# Nanobody mutations at a site on the molybdopterin synthase catalytic subunit

Target, a bacterial molybdopterin synthase catalytic subunit: MMIRITNEIIPIDAVLASTQDEGAGGHVHFIGTIRQEDAIEGIEYQTYLPLAQKQMESVAKEAKKKWSLKKVSVVHRVGWVPVGDAAVVIAVSGVHRKEAFAACEFMINRIKEIVPIWKEGGVKCCHHH

Starting binder, a 119-residue nanobody (VHH): QVQLVESGGGLVQAGGSLRLSCAASGYSLKNYLWGWYRQAPGKERELVAGILGAVGSTYYADSVKGRFTISRDNAKNTVYLQMNSLKPEDTAVYYCAAKRLYSSGWSYWGQGTQVTVSS

Structure prediction before any mutation:
Amino acid sequence: MMIRITNEIIPIDAVLASTQDEGAGGHVHFIGTIRQEDAIEGIEYQTYLPLAQKQMESVAKEAKKKWSLKKVSVVHRVGWVPVGDAAVVIAVSGVHRKEAFAACEFMINRIKEIVPIWKEGGVKCCHHH
Amino acid sequence: QVQLVESGGGLVQAGGSLRLSCAASGYSLKNYLWGWYRQAPGKERELVAGILGAVGSTYYADSVKGRFTISRDNAKNTVYLQMNSLKPEDTAVYYCAAKRLYSSGWSYWGQGTQVTVSS
């Protein structure tokens, strides 16, 4: 079970592998990447690490319990994340596919509601008139 | 447009108490991380206490655990910091801030209020 907030490139293959389980027949993964929009080159994510870690652990624990999952992992990248790079990777393994799909969707939605990660650009403007 | 206004700072003797208030105008604080930050002369600004507007989960720096309590009143768009058992090392300018989660919108900061703890 890997629950991490990191400044480094997310090791996607390692996150996916961390939920392998002989009793799991359903694996669902979510990879949130930075999309090309207008003139942006990336997004600067900031966080308050102690609370964000606590909240991410809470989300993972709730999902695992609610759907009786085998394993759950989530890694969120913070700092500068270029366009095309992953900002978040979720891996979920369950006995069957139905609970794995439901749990993965729950996790990304809940993370966006209660994990204190935000974009830097809201603090200062790059251009002034 | 959101404006944050701190109040409640002042001079207090060691062992005393103060209650800081941060009132927000113009917008609901749901989906925000509220924080009280402090900056002592020559030091970096640090998060002292935080509260999540939607769920009410709190965080405290180790240096203030058990002495400070953050709370919110969503109806008044106000966050409070109750500071008890104050020490001279708590002396700083205290800032209220509100940071919206997963948004490219503005983070909002107050102007700051001075807290001075004399021995």
């Amino acid at each position: 079970m890997m629950i991490r907030i990191t400044n480094e490139i997310i090791p996607i293959d390692a996150v996916l592998a961390s939920t392998q389980d002989e009793g799991a027949g359903g694996h669902v993964h979510f990879i949130g990447t930075i999309r090309q929009e207008d003139a942006i080159e990336g997004i600067e994510y900031q966080t308050y690490l102690p609370l964000a870690q606590k909240q991410m652990e809470s989300v993972a624990k709730e999902a695992k319990k609610k759907w009786s999952l085998k394993k759950v992992s989530v890694v969120h990248r913070v700092g500068w994340v270029p366009v095309g790079d992953a900002a978040v990777v979720i891996a979920v393994s369950g006995v069957h596919r139905k609970e794995a799909f439901a749990a993965c969707e729950f996790m990304i939605n809940r993370i966006k509601e209660i994990v204190p990660i935000w974009k830097e650009g809201g603090v200062k403007c790059c251009h002034h008139h | 447009q959101v404006q944050l206004v701190e109040s409640g700072g002042g001079l207090v003797q060691a062992g005393g108490s103060l209650r800081l208030s941060c009132a927000a105008s113009g917008y609901s604080l749901k989906n925000y991380l509220w924080g009280w930050y402090r900056q002592a002369p020559g030091k970096e600004r640090e998060l002292v206490a935080g509260i999540l507007g939607a769920v009410g989960s709190t965080y405290y720096a180790d240096s203030v655990k058990g002495r400070f309590t953050i709370s919110r009143d969503n109806a008044k768009n106000t966050v409070y910091l109750q500071m008890n058992s104050l020490k001279p090392e708590d002396t700083a300018v205290y800032y209220c801030a509100a940071k919206r989660l997963y948004s490219s919108g503005w983070s909002y900061w107050g102007q700051g209020t001075q807290v001075t703890v004399s021995s």

The site on the target comprises helix residues P50, L51, Q55, R110 and K112 to I114, loop residues V115 and P116, and strand residues Y48 and I117 to K119. Numbering runs sequentially along each chain and follows no antibody scheme. All structures are computed, and each effect comes from comparing predicted interfaces rather than from measurement. The baseline is the best design so far, from which each candidate is made.

## Y102G

Binder Y102 lies in CDR3 and has no assignable contacts, because the starting nanobody cannot be placed reliably on the target. With Y102G, predicted binding deteriorates. Placement remains uncertain, leaving the result unexplained, and the mutation is dropped.

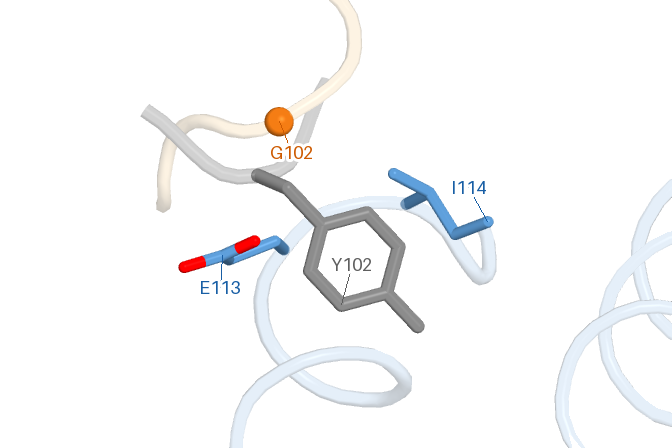
Y102G near target E113 and I114, with the old binder overlaid on the new pose (old side chain gray, new orange, target residues blue). Only one of the repeated predictions is pictured each time, with dashes for its possible hydrogen bonds; some don't hold up in repeat predictions, and the text doesn't count them.

## K99V+Y102N

Neither CDR3 residue has a defined partner in the baseline. Modelling K99V+Y102N suggests poorer binding. Again there is no dependable pose to interpret, and the starting design stays.

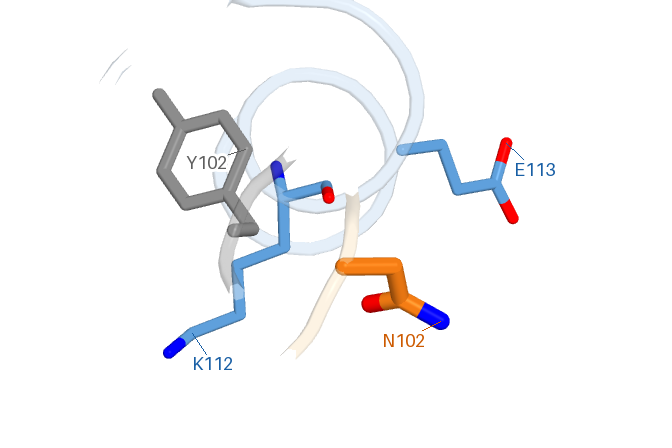
Y102N near target K112 and E113, with the old binder overlaid on the new pose.

## K99H+Y102G+W106G

This candidate replaces a lysine and two aromatics in CDR3, all without assigned contacts. Together, the mutations give a greatly improved predicted affinity and become the baseline. A defined pose emerges: binder H99 packs against and hydrogen-bonds to target W118, G102 forms a backbone-to-backbone hydrogen bond with target I117, and G106 has no persistent partner. Shedding bulk may let the loop approach the target strand, but no mutation can be credited individually, and Y102G alone is unfavorable.

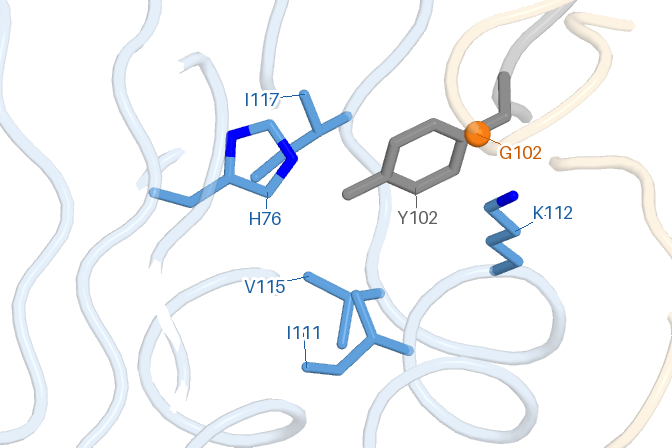
Y102G with target H76, I111, K112, V115 and I117.

## S107L

Binder S107, in CDR3, grazes target W118, K119 and G121. Under S107L, computed affinity falls sharply. The nanobody loses its defined placement, perhaps because leucine is too bulky for this edge of the interface. Serine is retained.

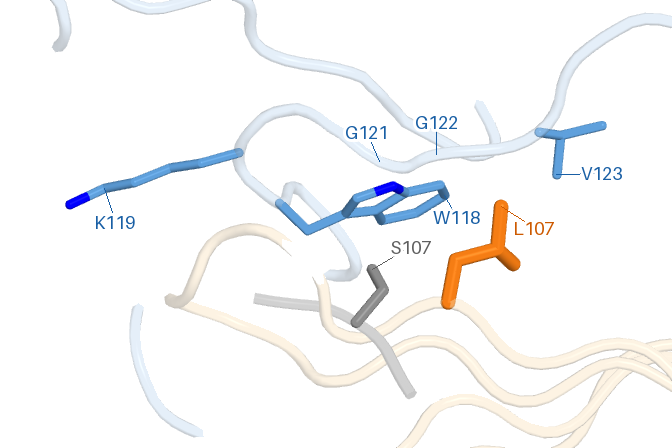
S107L with target W118, K119 and G121 to V123.

## L52K+L101P

Binder L52 (CDR2) rests against target L51, Q55, I114 and P116, and L101 (CDR3) shares the last two. In the L52K+L101P variant, the modelled interaction is much weaker, and both leucines stay. No reliable pose remains. A charge in a largely nonpolar patch could be responsible, as could proline's constraint on the loop.

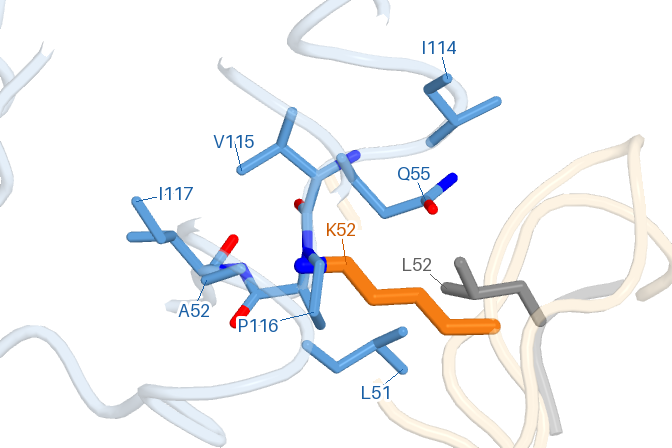
L52K near target L51, Q55, I114 and P116, with the variant overlaid on the earlier pose.

## S57W+G102E+G105A

Binder S57 (CDR2) brushes target L51 and Q55, G102 bonds to the target I117 backbone, and G105 skims target K119. With these three mutations, predicted binding deteriorates, and none is kept.

The pose shifts, and W57 meets target Y48 and L51. E102 keeps the I117 bond and engages target H76, I111 and K112, forming a salt bridge with the lysine. Binder S104 gains contacts with target I43 and K119, while L52 loses target Q55. The added contacts do not explain the decline, although the shifted pose may fit less well overall.

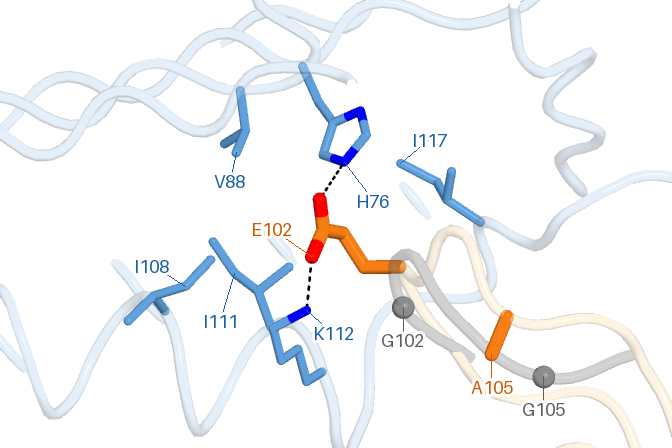
G102E+G105A with target H76, V88, I108, I111, K112 and I117.

## L33R+L101N

Binder L33 (CDR1) lies against target Y48, P116 and W118, and L101 against I114 and P116. Modelling L33R+L101N suggests much poorer binding, so the baseline stands. Placement becomes uncertain, plausibly because two polar side chains now face a hydrophobic surface.

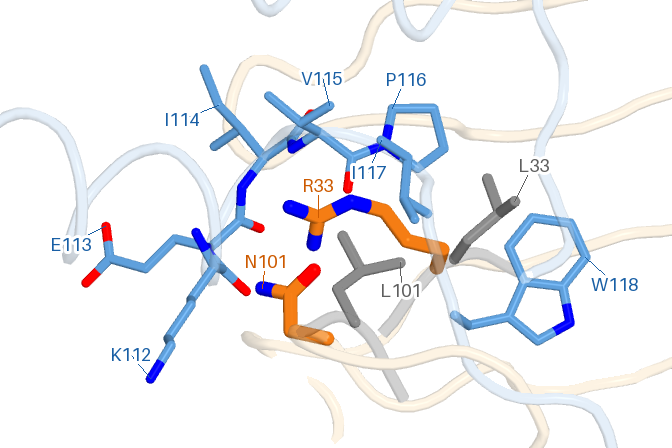
L33R+L101N near target K112 to W118, with the variant overlaid on the earlier pose.

## H99Y+G102E

Binder H99 engages target W118, and G102 bonds to the target I117 backbone. Introduced together, H99Y+G102E severely compromise predicted affinity and are discarded. No dependable pose is found. Since E102 is accommodated in an earlier candidate, suspicion falls on the larger ring at 99, though its effect is not isolated.

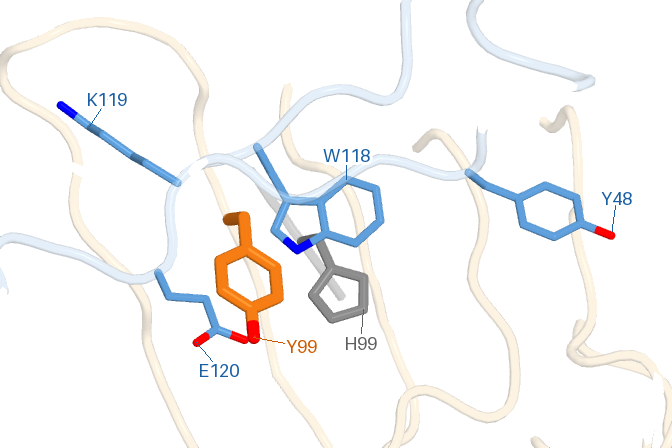
H99Y with target Y48, W118, K119 and E120.

## S103W

Binder S103, in CDR3, makes only glancing contact with target Y45, K112 and K119. Under S103W, computed affinity hardly moves, and the baseline is unchanged. W103 packs against target V88, I108 and K112 and hydrogen-bonds to H76 and, through its backbone, K119. The position evidently has room, but the extra contacts bring no clear benefit.

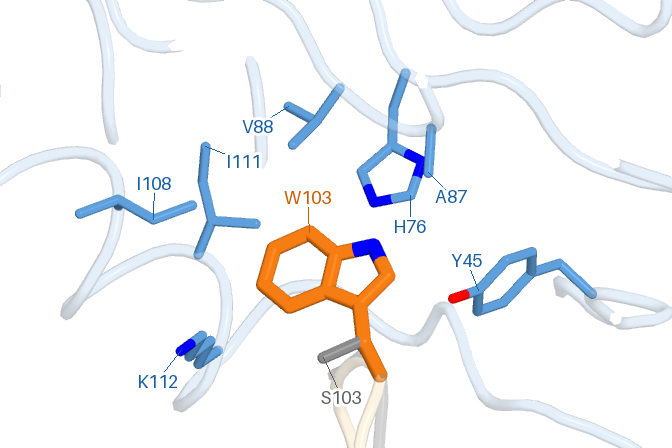
S103W with target Y45, H76, V88, I108 and K112.

## N31K+S107Y

Binder N31 (CDR1) just reaches target E113, while S107 borders W118, K119 and G121. In the N31K+S107Y variant, the predicted interaction is greatly weakened, and the pair is dropped. The pose is unresolved, so no charge pairing with E113 can be established. Crowding at 107 would agree with S107L, although K31 may contribute.

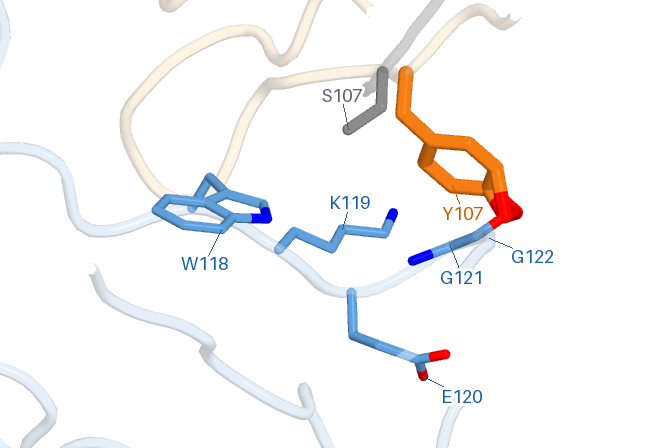
S107Y with target W118 to G122.

## Y59W+H99N+S107N

Binder Y59 (CDR2) covers target P50 and L51, H99 bonds to W118, and S107 lightly contacts the same strand. With this combination, predicted binding deteriorates markedly, and the baseline stands. W59 contacts target Y48 and L51, N99 touches W118 without the hydrogen bond, and N107 bonds to the K119 backbone. Losing the W118 bond or the P50 contact may outweigh these gains.

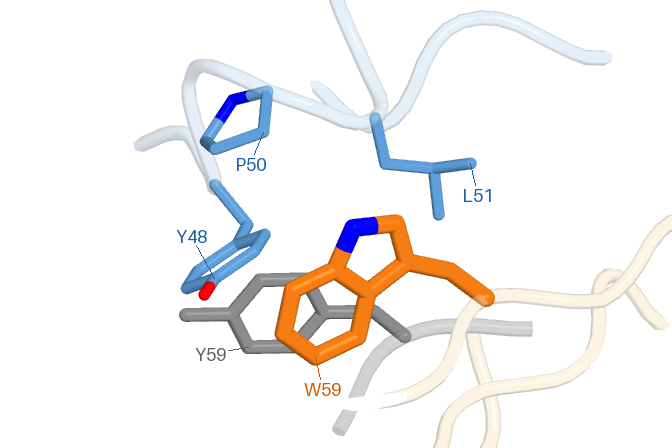
Y59W with target Y48, P50 and L51.

## L33K

Binder L33 sits among target Y48, P116 and W118. Modelling L33K suggests much poorer binding, and leucine stays. The variant cannot be placed with confidence. As with the arginine candidate, the likely cost is burying a charge against nonpolar rings, and here the position is tested alone.

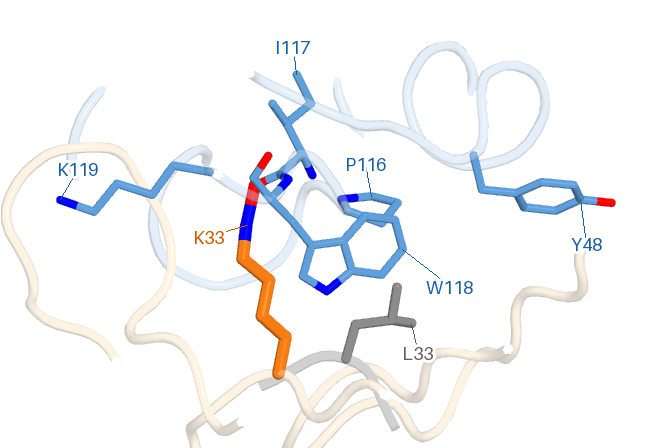
L33K with target Y48 and P116 to K119.

## G35W

Binder G35, in CDR1, has marginal contact with target Y48. Introducing G35W compromises predicted affinity, so it is not kept. W35 does pack against Y48, but the pose shifts and binder H99 loses its hydrogen bond to target W118. The large ring appears to gain one contact at the expense of another.

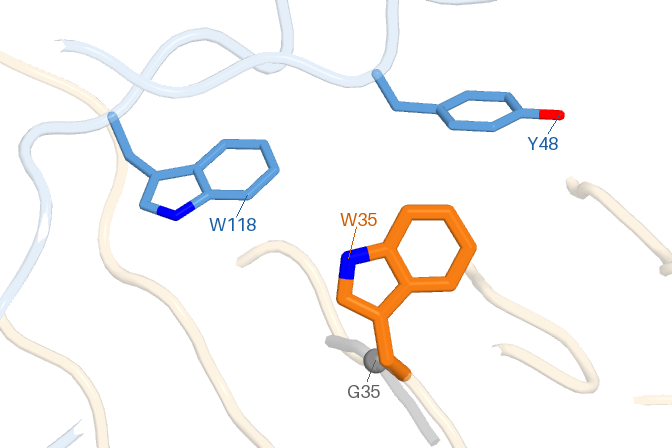
G35W with target Y48 and W118.

## L52I

Binder L52 contacts target L51, Q55, I114 and P116. Under L52I, computed affinity moves upward, making this the baseline. I52 keeps the same partners, while the backbone bond from binder G102 switches from target I117 to K112. Branching closer to the backbone may adjust the fit while preserving its hydrophobic character.

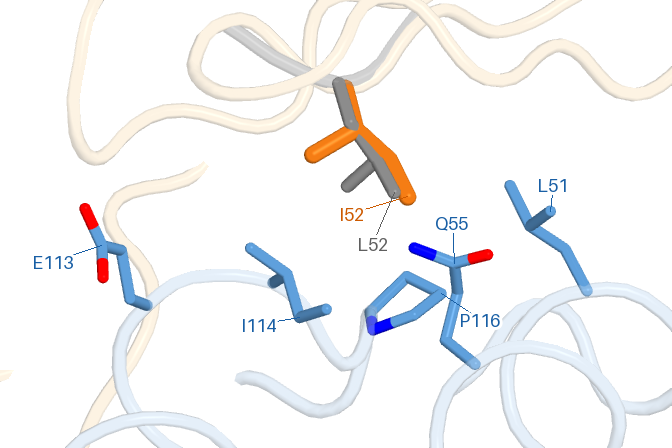
L52I with target L51, Q55, E113, I114 and P116.

## V55T

Binder V55, in CDR2, leans on target I114. In the V55T variant, the modelled interaction is weakened, and valine is retained. T55 still touches I114 and adds a hydrogen bond to target Q55. That bond may not repay the cost of removing water from a hydroxyl beside a nonpolar residue.

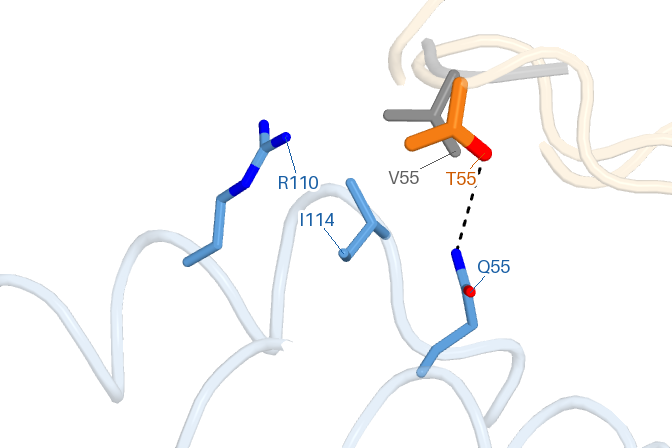
V55T with target Q55, R110 and I114.

## S57T+H99R+R100P

In this baseline, binder S57 hydrogen-bonds to target Q55, H99 packs against and bonds to W118, and R100 grazes that tryptophan. With the three mutations, predicted binding deteriorates steeply, and all are discarded. No trustworthy pose remains. Loss of histidine is a plausible cause, but proline could also distort CDR3, and threonine could disturb the Q55 bond.

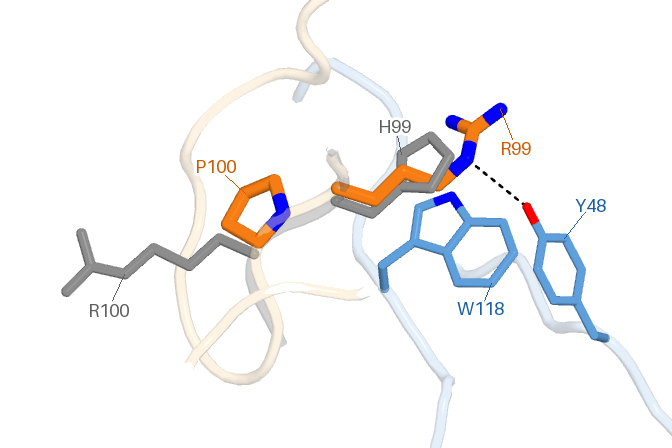
H99R+R100P with target Y48 and W118.

## A54L+S103D

Binder A54 (CDR2) scarcely reaches target E113 and I114, while S103 bonds through its backbone to target K119. Modelling A54L+S103D suggests better binding, and both mutations are carried forward. L54 packs against target E113. D103 keeps the K119 bond and adds packing and a salt bridge with target K112. Either the added surface or the complementary charge could account for the gain.

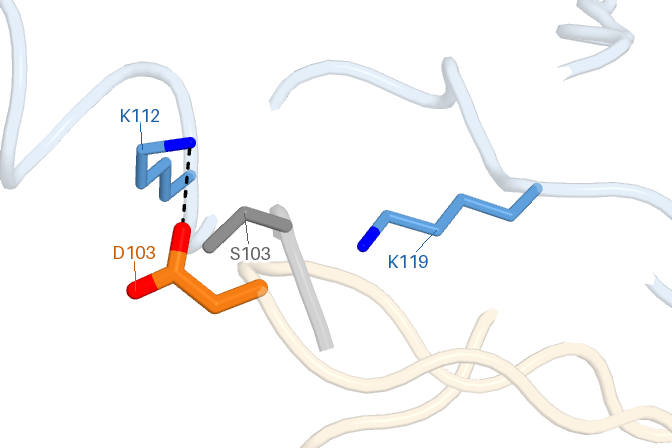
S103D with target K112 and K119.

## The design with L52I+A54L+K99H+Y102G+S103D+W106G

Best design overall: QVQLVESGGGLVQAGGSLRLSCAASGYSLKNYLWGWYRQAPGKERELVAGIIGLVGSTYYADSVKGRFTISRDNAKNTVYLQMNSLKPEDTAVYYCAAHRLGDSGGSYWGQGTQVTVSS

Its predicted binding is far better than that of the starting nanobody, and its interface is modelled with moderate confidence.

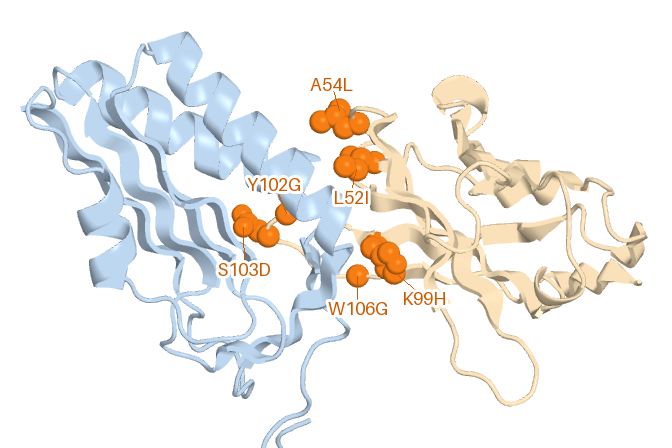
The final complex, with the target pale blue, the binder pale orange and side chains that differ from the start as orange spheres.

## What the predictions favor

The predictions favor a hydrophobic center. Binder L33 meets target Y48, P116 and W118, while I52 and V55 cover target I114. Binder Y59 spans target Y48, P50 and L51. Framework residues Y37 and L47, which are not varied, also contact Y48, the tyrosine through a hydrogen bond as well as packing.

Around this center, the favored binder has histidine at 99 for target W118, serine at 57 for target Q55, and backbone bonds from G102 and D103 to target K112 and K119. Aspartate at 103 complements K112 and leucine at 54 reaches E113, although these two are supported only as a pair. Likewise, the gain from H99, G102 and G106 belongs to the group.

The predictions disfavor a positive charge at binder position 33, a hydroxyl at 55, and bulk at 35 or 107. Lysine at 52, proline at 100 or 101, and replacements of H99 also fare poorly, though only combinations test them. Additional contacts alone do not ensure better predicted binding, and appear most useful when they leave the hydrophobic center and the bond to W118 intact.